Baculoviral IAP repeat-containing protein 5 (survivin) presents a binder with a problem of mixed charge. The site combines loops rich in glutamate and aspartate with lysines on the adjoining strand and helices, so an antibody must accommodate both signs of charge while competing with water for polar groups.

Target sequence: MGAPALPQIWQLYLKNYRIATFKNWPFLEDCACTPERMAEAGFIHCPTENEPDLAQCFFCFKELEGWEPDDNPIEEHRKHSPGCAFLTVKKQMEELTVSEFLKLDRQRAKNKIAKETNNKQKEFEETAKTTRQSIEQLAA

Starting antibody Fv: VH: QVQLQESGPGLVKPSQTLSLTCSFSGFSFDTSSIAVGWIRQPSGKGLEWLAHIRYRGYPKYNPSLKSRLTISKDTSKNQVSLKITSVTAADTAVYFCARILIRNRLFDSWGQGTLVTVSS VL: DIQMTQSTSSLSASVGDRVTITCRASQSIDGEVNWYQQKPGKAVKLLIYWADELQSGVPSRFSGSGSGTDYTLTISSLQQEDFATYFCQQFYERPVTFGQGTKLEIK

Co-folded model of the target and the binder:
């Protein structure tokens, strides 16, 4: 019997799926920030035309770019996102109980909602600035 | 020693295009961790980031000014240039270029700035 | 965008005074704040990065602190050369934004 495929978001809890996201990553050897080390720290590679080295934590959604060969991904993650619960997990994901995993995944879901809410607030604030400027020009 | 120097026109008429050049030395513009960018300060007011550009990737712009800004680089000359179209009196400011450590958006070295006045 | 507010635009102080300059972010920024010094006609100088890390070559009388939304720059014993304008800057999210500045003047 074949097991159902994991949802894509839950696949990212597994390091090998995160490693697979690193395509055309420039730091492969003689570097501290190899794809394996990046993935161990919770990062996935999220390149854009504008940011070819953009990486994002799958759990807290913090985005970092400007990687250098000697950067330690775990240290950079802790420094830039000290509240990320993924960084406090001492066990391998395969060693977590179902209860422990679901607790983590609830926090990840909260982090995603918080990021989406913040993005919507930014969109609202930008619209308000543009609208205010237009009103001021019409009143001049 | 890291050094940056701005050059610009001093005086620009309204509706024209403002062009600025940053010449720098003491570092290589060939790593993924460094950008060169522009910040301005209207008289008696705070600092406003305008744009920056890395060795690789597209330029980044302040969203409120994006439609009027163009930043470009000439890595062989160690220069970064900024153009602002359709200027008004609100664009009168001291313009700085700076080196930016991208990870922390840290402006670790600045030029002295160049005053640009937009006046009829 | 995250607004950085320096509620005091100008401070008067004497050489030897302890001076504190404050900066408030419109949301929590997890210590992702830098501090700069600006003097007329001179290049802006980085003083403090990551809320409390002293930049190389900056005198030890400068220090930074804070968490959440509230951050401070402290000069423990003011010197003649410290009369300048001071700015905070957040890097928690894009675009980066600066405080309005606090001008430190001779009393």
């Amino acid at each position: 019997m074949g097991a159902p495929a994991l949802p894509q978001i839950w696949q990212l809890y597994l390091k090998n799926y995160r490693i697979a996201t690193f395509k055309n990553w420039p730091f492969l050897e003689d570097c501290a920030c190899t794809p394996e080390r990046m993935a161990e720290a919770g990062f996935i590679h999220c390149p854009t035309e504008n940011e070819p080295d953009l990486a994002q934590c799958f759990f807290c959604f913090k985005e970092l770019e400007g990687w250098e060969p000697d950067d330690n991904p775990i240290e950079e993650h802790r420094k830039h996102s000290p509240g990320c619960a993924f960084l406090t997990v001492k066990k391998q994901m395969e060693e977590l109980t179902v209860s422990e995993f679901l607790k983590l995944d609830r926090q990840r879901a909260k982090n995603k909602i918080a990021k989406e809410t913040n993005n919507k607030q930014k969109e609202f604030e930008e619209t308000a600035k543009t609208t205010r400027q237009s009103i001021e020009q019409l009143a001049a | 020693q890291v050094q940056l120097q701005e050059s610009g026109p001093g005086l620009v008429k309204p509706s024209q295009t403002l062009s600025l050049t940053c010449s720098f030395s003491g570092f290589s513009f060939d790593t993924s961790s460094i950008a060169v960018g522009w910040i301005r300060q209207p008289s008696g007011k705070g600092l406003e980031w305008l744009a920056h550009i890395r060795y690789r990737g597209y330029p980044k712009y302040n969203p409120s000014l994006k439609s009027r800004l163009t930043i470009s680089k000439d890595t062989s000359k160690n220069q970064v240039s900024l153009k602002i179209t359709s200027v008004t009196a609100a664009d009168t400011a001291v313009y700085f270029c700076a080196r930016i450590l991208i990870r922390n958006r840290l402006f670790d070295s600045w030029g002295q700035g160049t005053l640009v006045t937009v006046s009829s | 965008d995250i607004q950085m507010t320096q509620s005091t635009s100008s401070l008067s102080a004497s050489v030897g005074d302890r001076v504190t300059i404050t900066c408030r972010a419109s949301q929590s920024i997890d210590g992702e704040v830098n501090w700069y010094q600006q003097k007329p006609g001179k290049a802006v100088k980085l003083l403090i990065y990551w809320a409390d890390e002293l930049q190389s070559g900056v005198p030890s009388r400068f220090s930074g602190s804070g968490s959440g939304t509230d951050y401070t720059l402290t000069i423990s014993s003011l010197q003649q050369e410290d009369f300048a304008t001071y700015f905070c800057q957040q890097f928690y999210e894009r675009p980066v934004t600066f405080g309005q500045g606090t001008k430190l003047e001779i009393k």

All structures and outcomes described here are computed, and none has been checked by experiment. Numbering is sequential along each chain; binder residues are labelled VH or VL, and unlabelled residues belong to the target. Each variant is made from, and compared with, the best design so far, called the reference.

## Variant 1: VH Ser33His

VH Ser33, in CDR-H1, lies against Gly66 and Glu68 and hydrogen-bonds to the latter. With histidine in its place, the modelled interface deteriorates. The variant cannot be placed reliably on the target, so its contacts are unknown, but an imidazole ring may be too bulky so close to this loop.

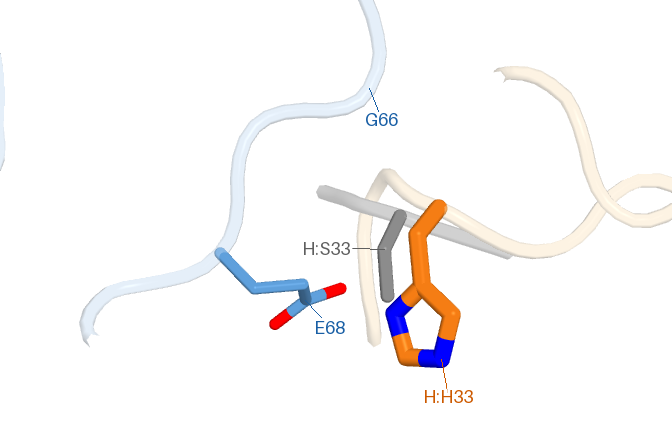
VH Ser33His beside Gly66 and Glu68, with the old side chain in gray, the new one in orange and target residues in blue. Dashes in these pictures mark polar contacts in a single prediction; some don't hold up in repeat predictions, and the text doesn't count them.

## Variant 2: VL Glu32Gln

This mutation neutralizes a CDR-L1 glutamate that forms a salt bridge with Lys62. The modelled interface improves greatly, and the variant becomes the reference. The glutamine hydrogen-bonds to Lys62 and to the backbone of His80, and it also rests against that histidine. Nearby, VL Asp30 comes into contact with Pro82. An amide both donates and accepts hydrogen bonds, which probably lets it link these partners as a carboxylate cannot.

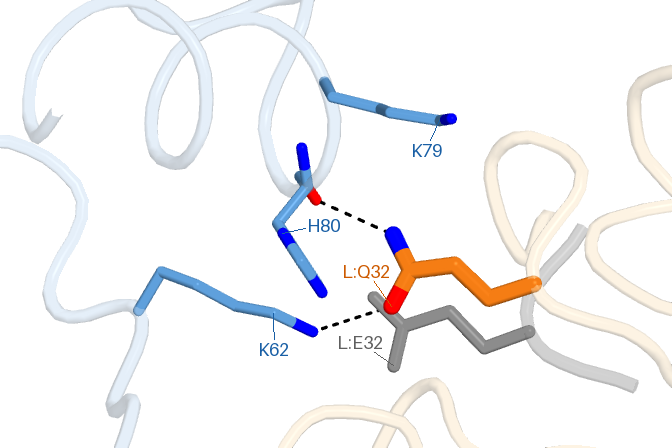
VL Glu32Gln with Lys62, Lys79 and His80 of the target.

## Variant 3: VH Arg56Gln

Glutamine replaces a CDR-H2 arginine that has no persistent contact with the target. The modelled interface improves, and the mutation is carried forward. VH Gln56 only grazes Pro52, while the backbone of VH Pro59 gains a hydrogen bond to Asn50. The benefit may therefore be indirect, arising from how the CDR settles.

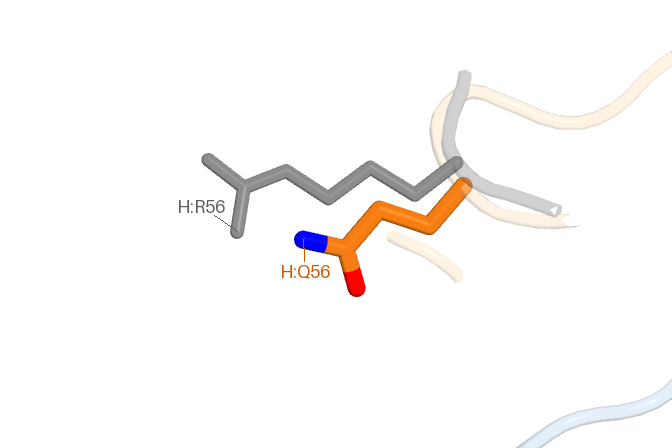
VH Arg56Gln, with no target residue near enough to be drawn.

## Variant 4: VL Glu93Ile

In CDR-L3, VL Glu93 hydrogen-bonds to Asn118 and forms a salt bridge with Lys122. Substituting isoleucine causes the modelled interface to deteriorate. Only a faint contact with Asn118 remains, and the likely cost is the loss of polar pairing that a hydrocarbon side chain cannot replace.

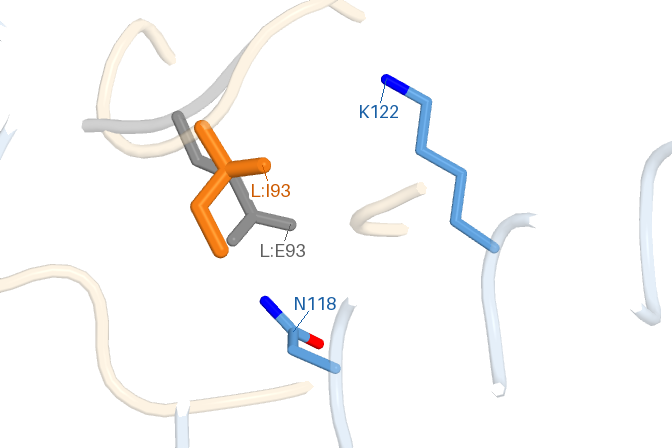
VL Glu93Ile beside Asn118 and Lys122.

## Variant 5: VH Asp30Thr

VH Asp30, a CDR-H1 residue with no stable target partner, becomes threonine. The modelled interface is essentially unchanged, and the reference stands. Threonine finds no partner either, suggesting that the charge here matters little.

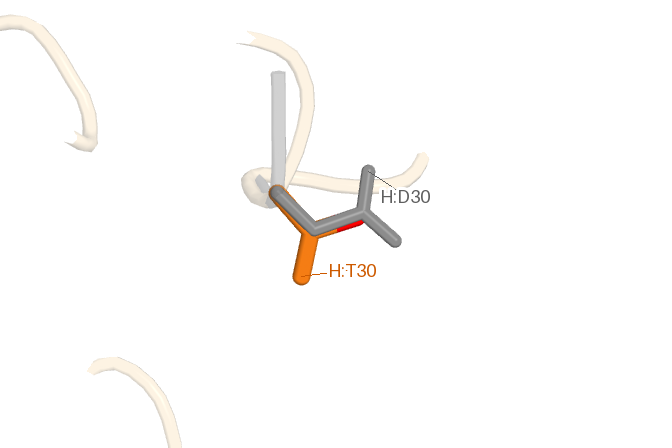
VH Asp30Thr, with no target residue within drawing range.

## Variant 6: VH Arg54Lys

Lysine replaces the CDR-H2 arginine that forms salt bridges with Asp53 and Glu65. The modelled interface holds about level, so arginine stays. The lysine pairs with Glu65 alone. A positive charge near these acidic residues may be sufficient without the broader reach of a guanidinium group.

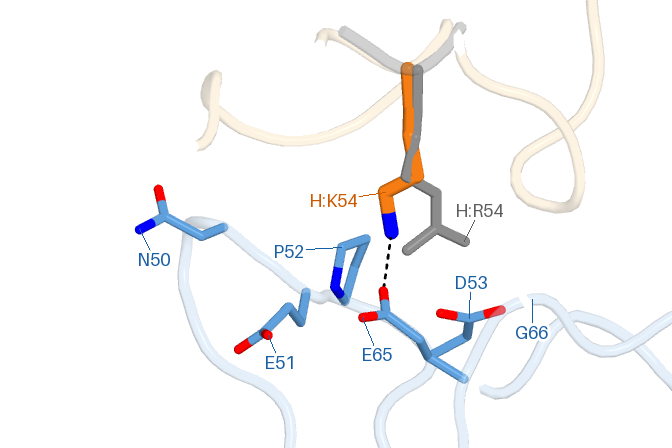
VH Arg54Lys among Asn50, Glu51, Pro52, Asp53, Glu65 and Gly66.

## Variant 7: VH Arg103Ser

VH Arg103, in CDR-H3, nestles against Leu64, Trp67 and His80, hydrogen-bonds to the backbone of Glu65 and Gly66, and forms salt bridges with Asp71 and Glu76. On mutation to serine, the modelled interface deteriorates severely. No dependable binding arrangement is predicted. Serine is short and neutral, so it presumably gives up packing, hydrogen bonding and charge pairing together.

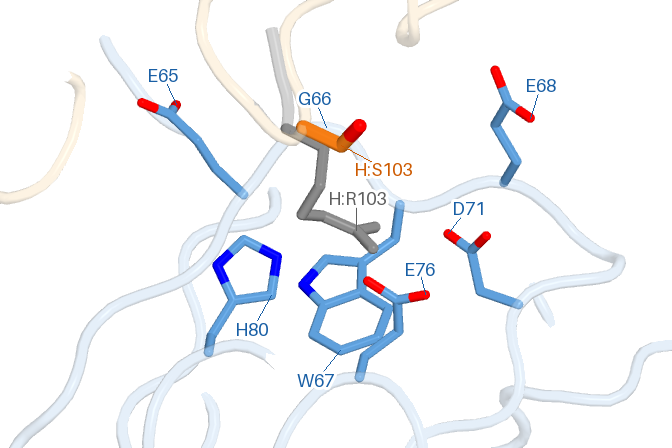
VH Arg103Ser laid onto the reference pose, with Glu65, Gly66, Trp67, Glu68, Asp71, Glu76 and His80.

## Variant 8: VH Arg105His

Another CDR-H3 arginine, which forms a salt bridge with Glu65, is changed to histidine. This makes little difference to the modelled interface and is not retained. The histidine just brushes Glu65, and VH Arg103 loses its contact with Leu64. The salt bridge may be dispensable because VH Arg54 and VL Arg94 also pair with Glu65.

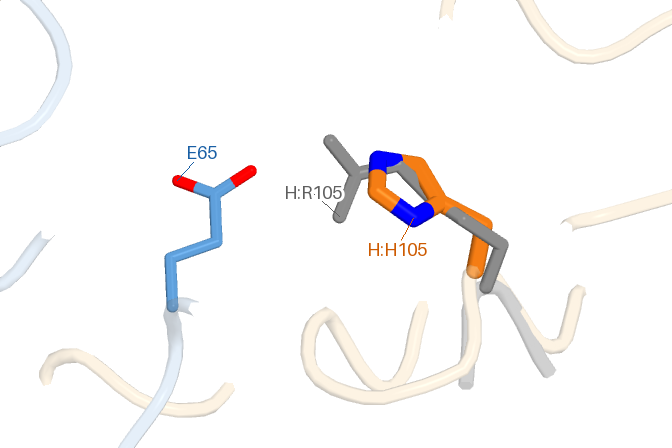
VH Arg105His next to Glu65.

## Variant 9: VH Tyr58Gln

VH Tyr58, in CDR-H2, lies along Glu49 and Asn50 and shares a backbone-to-backbone hydrogen bond with Glu49. With glutamine here, the modelled interface improves, giving a new reference. The same contacts persist, and VH Ser33 no longer touches Gly66, so the contacts do not explain the gain. A flexible amide may simply suit this polar loop better than an aromatic ring.

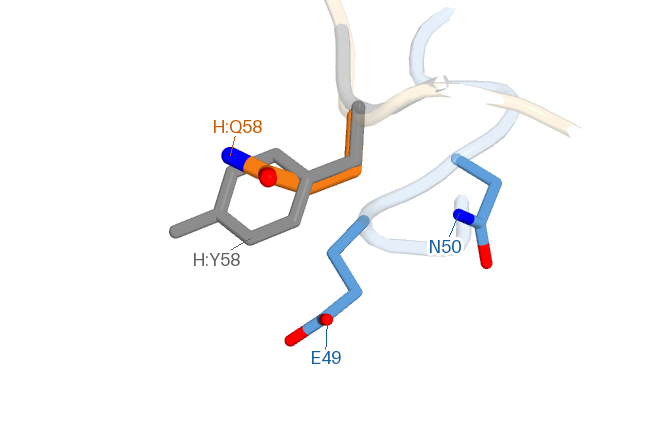
VH Tyr58Gln alongside Glu49 and Asn50.

## Variant 10: VH Asp30Thr

The threonine mutation recurs, now with VH Gln58 present and the aspartate still lacking a steady partner. Again the modelled interface neither improves nor deteriorates appreciably, and aspartate is kept. The threonine remains disengaged; VH Ser33 regains contact with Gly66, apparently to little effect.

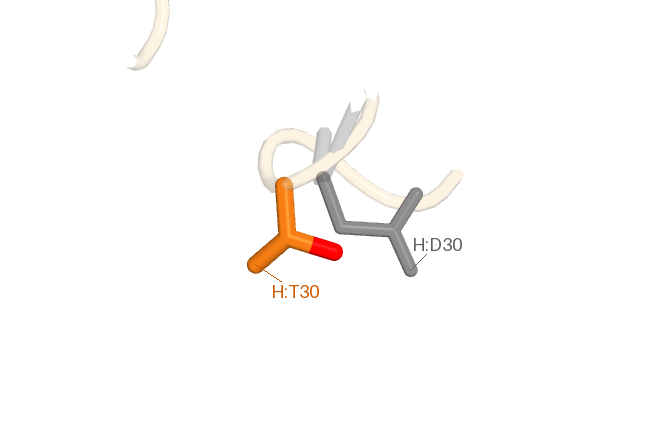
VH Asp30Thr, with no target residue close enough to appear.

## Variant 11: VL Asp30Lys

This mutation reverses the charge of the CDR-L1 aspartate that rests against Pro82. A large deterioration of the modelled interface follows, and the variant has no trustworthy predicted pose. Contact with an uncharged proline hardly accounts for so large an effect. Lysine may be too long for the space, or may be repelled by target lysines in this region, such as Lys62 and Lys79.

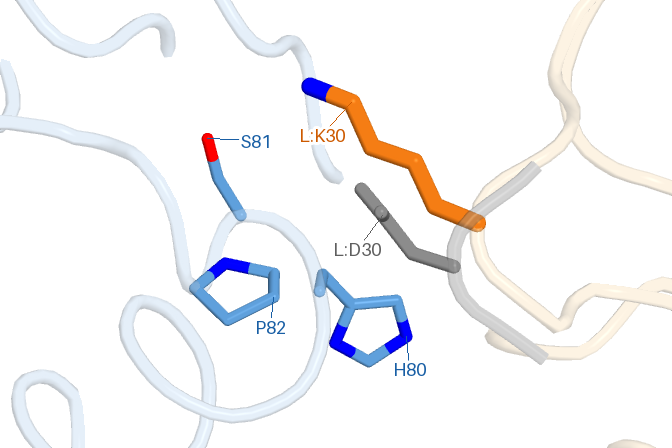
VL Asp30Lys laid onto the reference pose, with His80, Ser81 and Pro82.

## Variant 12: VL Tyr92Phe

VL Tyr92, in CDR-L3, hydrogen-bonds to Lys62 through its own backbone. Phenylalanine, which lacks the hydroxyl, leaves the modelled interface much as it is, and tyrosine remains in the reference. The backbone bond survives, and VH Ser33 touches Gly66 again. The hydroxyl appears to contribute little.

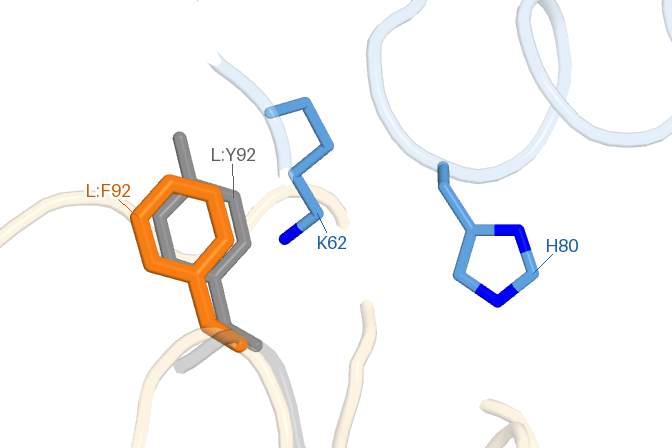
VL Tyr92Phe near Lys62 and His80.

## Variant 13: VL Arg94Ala

Alanine replaces a CDR-L3 arginine that forms salt bridges with Glu51, Glu63 and Glu65 and whose backbone hydrogen-bonds to Lys122. The modelled interface shows no clear change, and the reference is kept. The salt bridges vanish and only the backbone bond remains, so the contacts leave this tolerance unexplained. Perhaps these ion pairs repay little more than the cost of removing water from them.

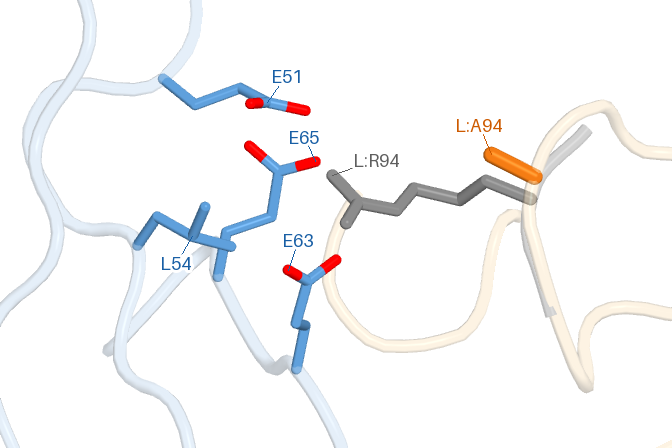
VL Arg94Ala with Glu51, Leu54, Glu63 and Glu65.

## Variant 14: VL Tyr92Trp

VL Tyr92, with its backbone hydrogen bond to Lys62, now becomes tryptophan. The modelled interface deteriorates. The bond persists, and VH Ser32 gains a hydrogen bond to the backbone of Trp67, so no lost contact accounts for the result. Since phenylalanine is tolerated, the larger indole may fit less well among its neighbours.

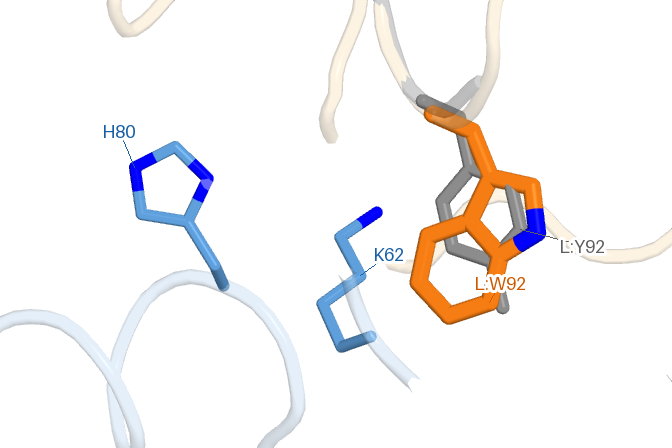
VL Tyr92Trp near Lys62 and His80.

## The resulting design and its interface

The best design is variant 9, VL Glu32Gln/VH Arg56Gln/VH Tyr58Gln. Its modelled interface improves greatly on that of the starting Fv and is predicted with confidence.

Final sequence: VH: QVQLQESGPGLVKPSQTLSLTCSFSGFSFDTSSIAVGWIRQPSGKGLEWLAHIRYQGQPKYNPSLKSRLTISKDTSKNQVSLKITSVTAADTAVYFCARILIRNRLFDSWGQGTLVTVSS VL: DIQMTQSTSSLSASVGDRVTITCRASQSIDGQVNWYQQKPGKAVKLLIYWADELQSGVPSRFSGSGSGTDYTLTISSLQQEDFATYFCQQFYERPVTFGQGTKLEIK

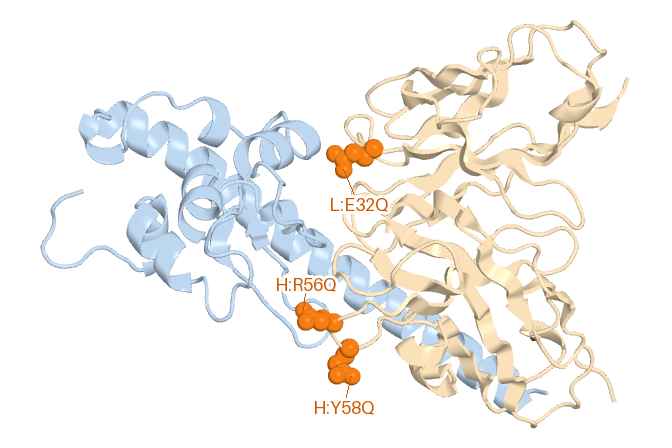
The whole final complex, with the target in pale blue, the binder in pale orange and side chains that differ from the start as orange spheres.

The predictions favor an interface anchored by arginine at VH 103, which combines packing and backbone hydrogen bonds with salt bridges to Asp71 and Glu76. They also favor a small polar residue at VH 33 beside Glu68, aspartate at VL 30 beside Pro82, and an acidic side chain at VL 93 facing Lys122. Neutral glutamine is preferred at VL 32, where it links Lys62 and His80, and, for less evident reasons, at VH 56 and VH 58.

A salt bridge alone is a poor guide to predicted importance: the arginines at VH 54, VH 105 and VL 94 accept lysine, histidine and alanine respectively, although only one at a time has been examined. At VL 92, either tyrosine or phenylalanine serves. The models disfavor added bulk at VH 33 or VL 92, a hydrophobic replacement at VL 93 and, most strongly, lysine at VL 30 or a short neutral side chain at VH 103.